Mutating a minibinder against an EfeO-type cupredoxin-like domain

The starting design was a helical minibinder of 66 residues, set against strands and loops of an EfeO-type cupredoxin-like domain-containing protein from Gammaproteobacteria. All structures and binding outcomes here were computed, and none was tested by experiment.

Target sequence: MLRTKVSSLSFALGLPLATCSFALWAEESYTIILKNHLFTPAQVEVPANRKVKLIIENQDPQVEEFDSFDLNREKVLFPNRKSVIYIGPLAPGEYSFFGEFSPNTAQGIVIVKDPNNAS

Starting binder: PPDDDLRNFIEDLIELIADYFEYNPEALAAAAAGGEDSEDVREFMPLLRHFIEKRMRRMLEKALKQ

Predicted structure:
């Protein structure tokens, strides 16, 4: 009758704690979809002077490459996968990026906002 | 400074290698076994070469414009 559920209960307790920590860490993450050689959204606003996590999901069947002169970052985007790119700390400004293999269509901008401009 | 450019390049390169082997785990096994006849390893090498050459050229051009 007792159904020693200790392992199930311990598992459930572990999951919420890990999820909570992950959620707090991921609060500054921003998702971008690459599909049909387009980044969506094409403009991503992020806070200045802190490390930011970009998550780019390549929904195209071809390999692509996130490329940015302004961010000084390059990341190959394998098909049907999410890729993580950490950027910053960055000063306020606009930081362009593009798809190396579709540069005329796959374009975007990271807009870095002054922290004192938040409200 | 040049230290930040080099650091970013090395980090991006390490991430590329790690990401490719996560994407294609059979390529990792082939590379560990000697790798010469693996089609997966041969397909990765042009991507890796392009990545390195493009980044090195970009860093050189930036330095020459200073």
């Amino acid at each position: 009758m007792l159904r020693t559920k200790v392992s199930s209960l311990s598992f459930a307790l572990g999951l919420p704690l890990a999820t909570c920590s992950f959620a707090l860490w991921a609060e500054e993450s921003y998702t971008i979809i690459l599909k049909n050689h387009l980044f969506t959204p094409a403009q991503v606003e992020v806070p200045a002077n802190r490390k930011v996590k970009l998550i780019i999901e390549n929904q195209d069947p071809q390999v692509e490459e996130f490329d940015s002169f302004d961010l000084n970052r390059e990341k190959v985007l394998f098909p049907n996968r999410k890729s993580v790119i950490y950027i910053g700390p960055l000063a306020p400004g606009e930081y362009s990026f593009f798809g190396e293999f579709s540069p005329n269509t796959a374009q975007g901008i990271v807009i870095v906002k002054d922290p004192n401009n938040a409200s | 400074p040049p230290d930040d450019d080099l650091r970013n390049f090395i980090e991006d390169l390490i991430e590329l290698i790690a990401d490719y082997f996560e994407y294609n785990p059979e390529a990792l096994a082939a590379a560990a076994a000697g790798g010469e006849d693996s089609e997966d390893v041969r397909e990765f090498m042009p991507l890796l070469r392009h990545f390195i050459e493009k980044r090195m050229r970009r860093m050189l051009e930036k330095a020459l414009k200073q």

On binder helix 1, E11 and D12 paired with target R73, and E15 and D19 with target K75, while L16 rested on target V76 and Y20 and Y23 on target F78. Helix 3 brought the opposite charge, with K54, R55 and R58 facing an acidic patch of target E65, D67, E74 and E100. Each variant was made from the best binder so far, called the template, and compared with it.

1. With F51R in place, predicted binding fell. In the template, F51 on helix 3 lay against target E74, whereas the arginine variant could not be placed reliably. A positive charge might seem suited to this acidic region, but the flat ring probably supplied packing that arginine could not.

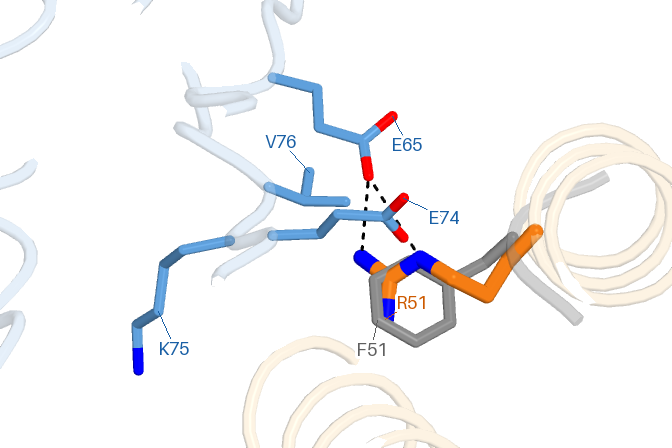
F51R near target E65, E74, K75 and V76, with the old side chain gray, the new one orange and target residues blue. Throughout, dashed lines are the polar contacts of just the one model drawn; the text follows the consensus of the predictions, so the two can differ.

2. When it came to F51R together with R55N, modelled binding got worse. Binder R51 now formed salt bridges to target E65 and E74. However, the short N55 lost the arginine's salt bridge to target E74 and its hydrogen bond to the target N72 backbone, and helix 1 also loosened around N72. The new charge pairs apparently did not cover the losses.

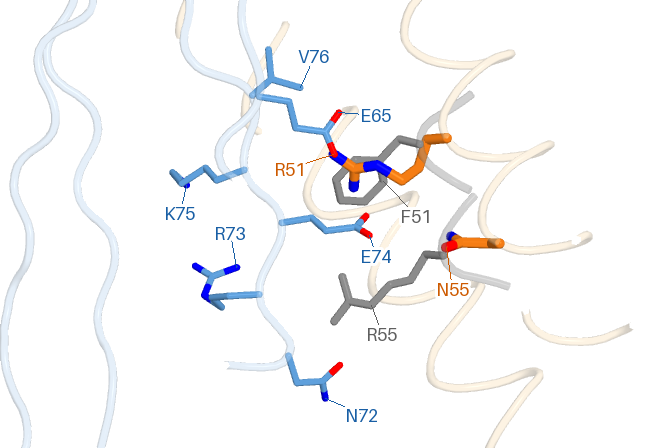
F51R and R55N near target E65, N72, R73 and E74.

3. E22Q was tried, and binding held steady in the prediction. On helix 1, E22 had formed a salt bridge with target R81, which the neutral glutamine only grazed. That pair seemed to contribute little, as is common for salt bridges exposed to water. The template kept E22.

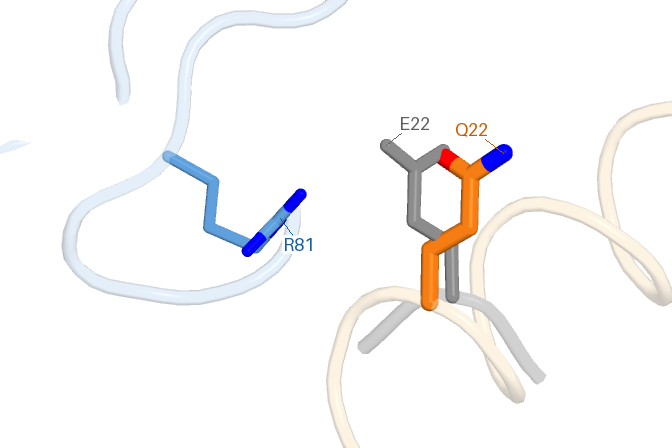
E22Q beside target R81.

4. With E22Q and K54L, the binder was expected to bind less well. On helix 3, K54 had bridged target E65, D67, E74 and E100, while leucine merely leaned on E74. Since E22Q alone had been neutral, the likely cause was the removal of a positive charge from among those carboxylates.

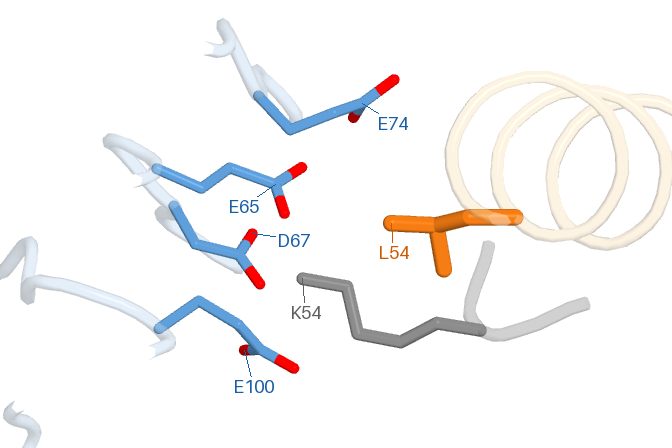
K54L with target E65, D67, E74 and E100.

5. Relative to the template, D4E with R55Q made a poorer predicted binder. Binder D4, in a loop, had only brushed target N72, and E4 found no lasting partner. Binder Q55 gave up the arginine's bonds to target E74 and the N72 backbone. This looked the more serious loss, although neither mutation was tested alone.

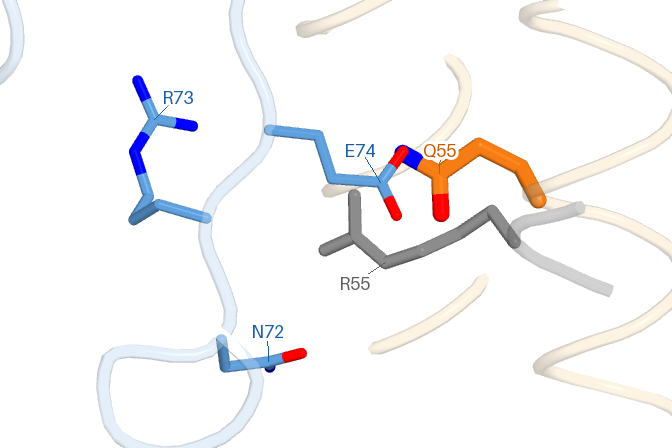
R55Q with target N72, R73 and E74.

6. According to the model, D12G with R55D likely diminished binding. Binder D12 had held target R73 and the E74 backbone, and binder R55 had paired with the E74 side chain. No dependable arrangement emerged for the variant. Glycine may have weakened helix 1, and aspartate may have repelled target E74, but the effects could not be separated.

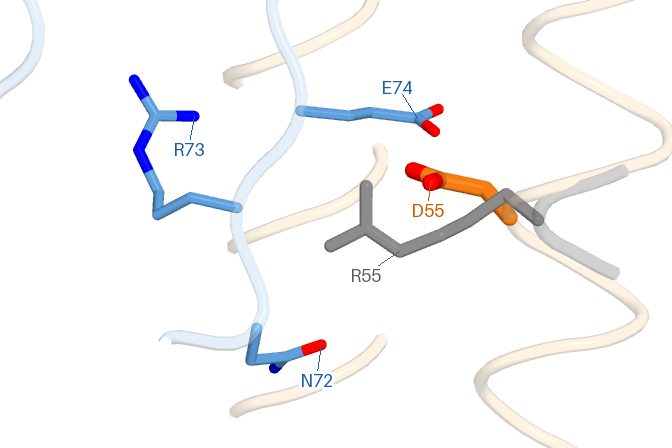
R55D with target N72, R73 and E74.

7. With Y20F in place, computed binding stayed level. Either ring at this helix 1 position sat against target F78, which suggested that the hydroxyl was dispensable. The starting design remained the template.

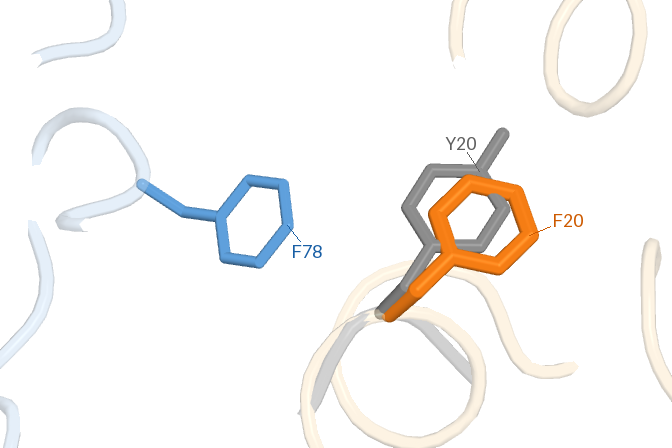
Y20F beside target F78.

8. As for D19F with R58F, predicted binding got far worse. Binder D19 had paired with target K75, and binder R58 with target D67 and E74. The variant had no trustworthy placement, perhaps because both contacting helices lost a complementary charge at once.

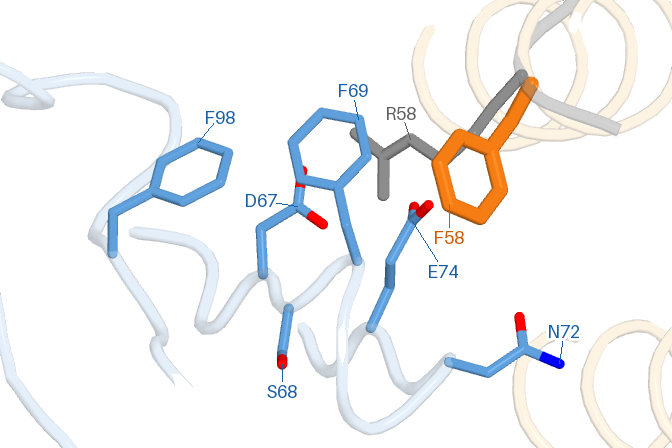
R58F, with the variant laid onto the earlier design's pose, near target D67, F69, N72 and E74.

9. H50Y was tried, and modelled binding rose. On helix 3, H50 had hydrogen-bonded to target E100. Tyrosine kept that bond and also laid its larger ring against target E100 and F101, so the gain plausibly came from extra packing with no loss of the polar contact. This variant became the template.

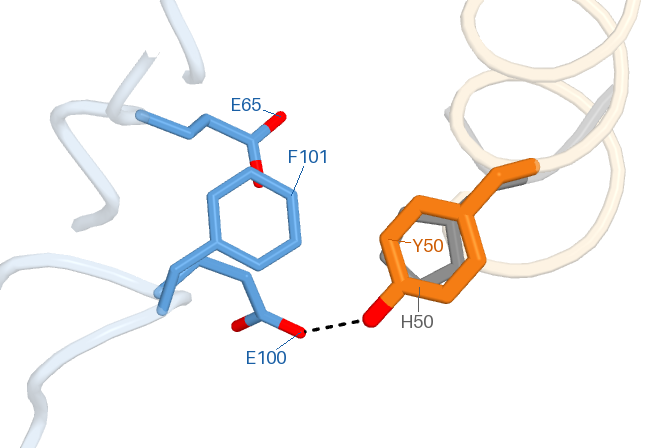
H50Y with target E65, E100 and F101.

10. With R58W, the binder was expected to bind about as well as the new template. Tryptophan, on helix 3, gave up the salt bridges to target D67 and E74 but stayed against target F69 and reached N72. Its broad surface may have offset the missing charge. The mutation was not kept.

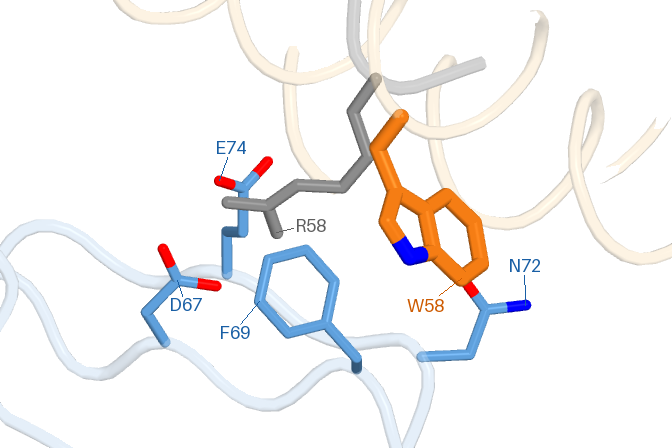
R58W with target D67, F69, N72 and E74.

11. Relative to the template, R58H made a poorer binder in the prediction. Histidine also touched target F69 and lost the salt bridges, and binder R55 lost its own bridge to target E74. The smaller ring presumably offered too little packing to compensate as tryptophan had.

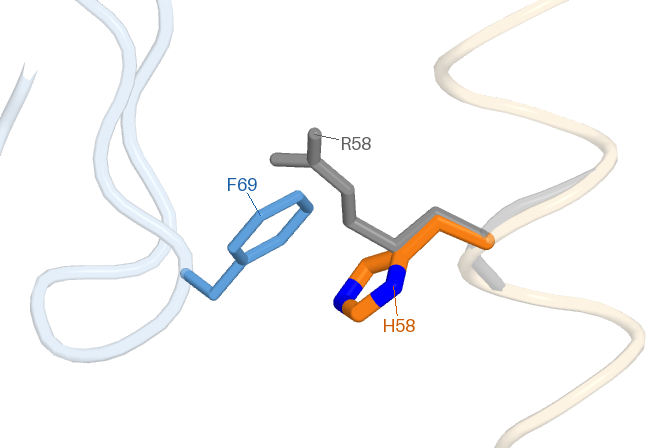
R58H beside target F69, with the old binder laid onto the new pose.

12. The model indicated that L16W likely diminished binding, and by a wide margin. In the template, L16 on helix 1 nestled against target V76 and F78. With tryptophan the binder found no convincing fit, which suggested that the space was too tight for so bulky a side chain.

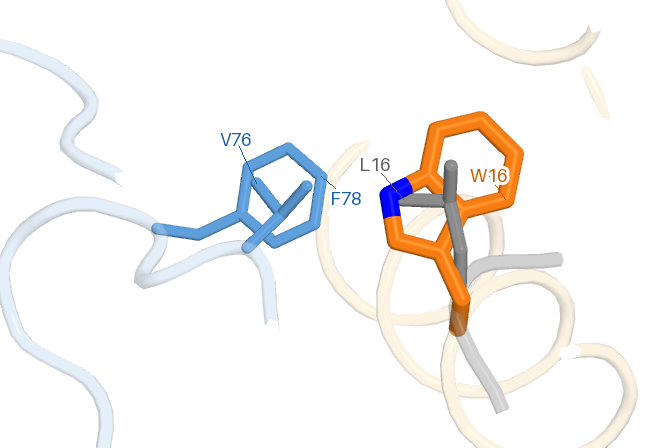
L16W with target V76 and F78.

13. With E22Y in place, predicted binding stayed level. Binder E22 scarcely reached target R81 in this template, and tyrosine made no persistent contact. As with E22Q, the position appeared to matter little, and the template was unchanged.

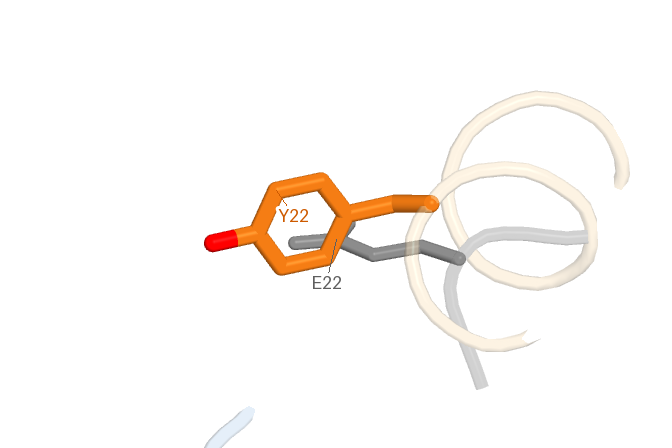
E22Y, with no target residue near enough to be drawn.

14. When it came to M45R, computed binding got better. Neither side chain at this helix 3 position engaged the target steadily. Elsewhere, binder P2 gained contacts with target N72 and L90, and binder E11 replaced E15 in pairing with target R73. The same shifts had accompanied the neutral E22Y, so the contacts did not explain the gain. M45R joined H50Y in the template.

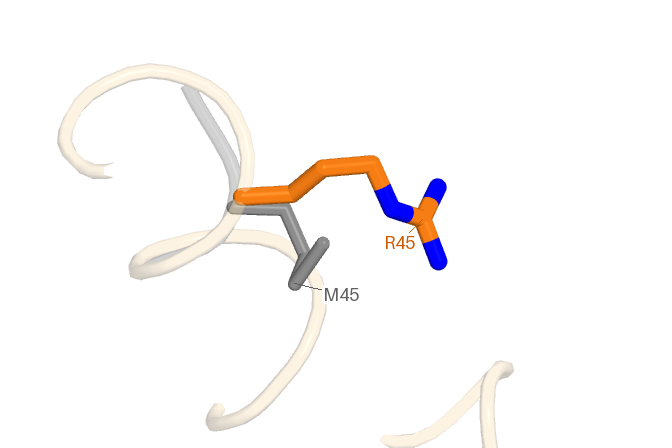
M45R, with no target residue within drawing range.

15. K54T was tried, and modelled binding dropped sharply. The lysine's salt bridges to target E65, D67, E74 and E100 vanished, and threonine made no stable contact in their place. Being short and neutral, it presumably could neither reach the acidic patch nor balance its charge.

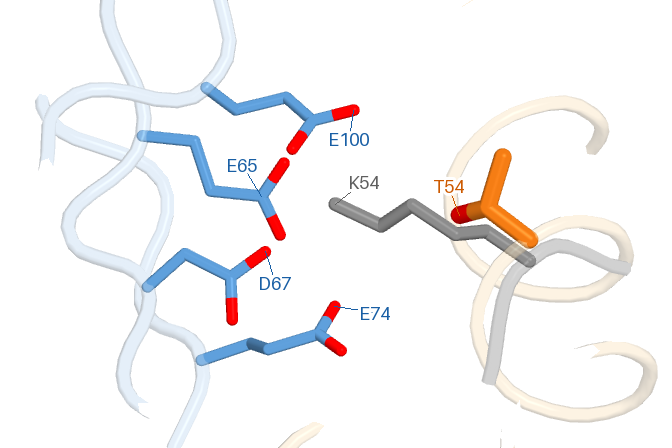
K54T with target E65, D67, E74 and E100.

16. With K54G, the binder was expected to bind far less well. Glycine lost the same salt bridges and offered the target nothing in return. Glycine and threonine are both poor helix formers, but the variant with helix-friendly leucine had also fallen behind, so the lost charge was the likeliest common cause.

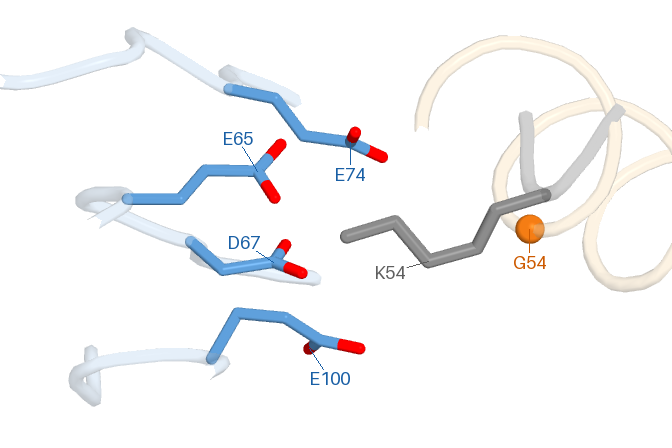
K54G with target E65, D67, E74 and E100.

17. Relative to the template, Y20F with Y23F made a better predicted binder. Both helix 1 rings stayed against target F78. Binder F23 lost the tyrosine's contact with target P79, but still touched R81 and added a backbone hydrogen bond to it. The earlier neutrality of Y20F pointed toward Y23F, though that test used another template and a joint effect remained possible. Both mutations were kept.

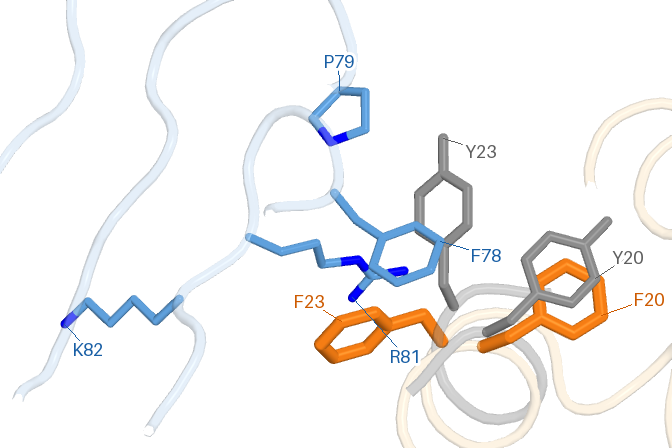
Y20F and Y23F with target F78, P79, R81 and K82.

The best design overall carried Y20F, Y23F, M45R and H50Y. Its interface was modelled with confidence, and its predicted binding was far better than that of the starting design.

Final binder: PPDDDLRNFIEDLIELIADFFEFNPEALAAAAAGGEDSEDVREFRPLLRYFIEKRMRRMLEKALKQ

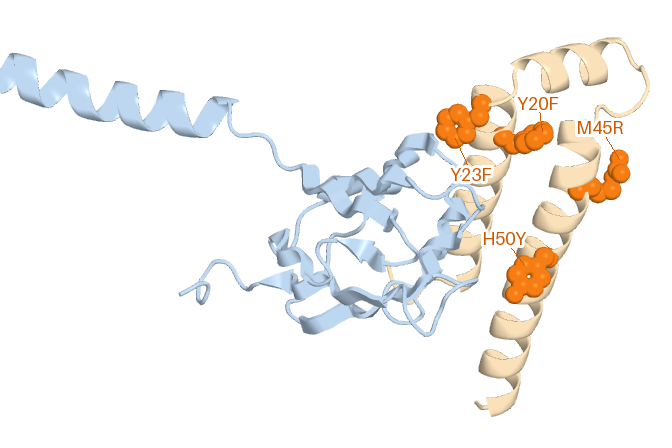
The whole final complex, with the target pale blue, the binder pale orange and side chains that differ from the start as orange spheres.

For this target, the predictions favored a binder with an acidic face on one helix and a basic face on another. On helix 3, the clearest need was a long, positive side chain at position 54, set among target E65, D67, E74 and E100. Arginine also seemed preferable at binder position 55, although it was only ever replaced alongside other mutations. Position 58 accepted arginine or tryptophan. Aromatic rings suited the neighboring positions, with binder Y50 against target E100 and F101, and binder F51 against target E74 and V76.

On helix 1, the favored design retained E11, D12, E15 and D19 opposite target R73 and K75, and gathered L16, F20 and F23 around target F78. Binder position 22 tolerated change, while R45 helped without any steady target contact. The predictions argued against neutral side chains at binder position 54, tryptophan's bulk at 16, arginine at 51, histidine at 58, and removing complementary charges from both helices together.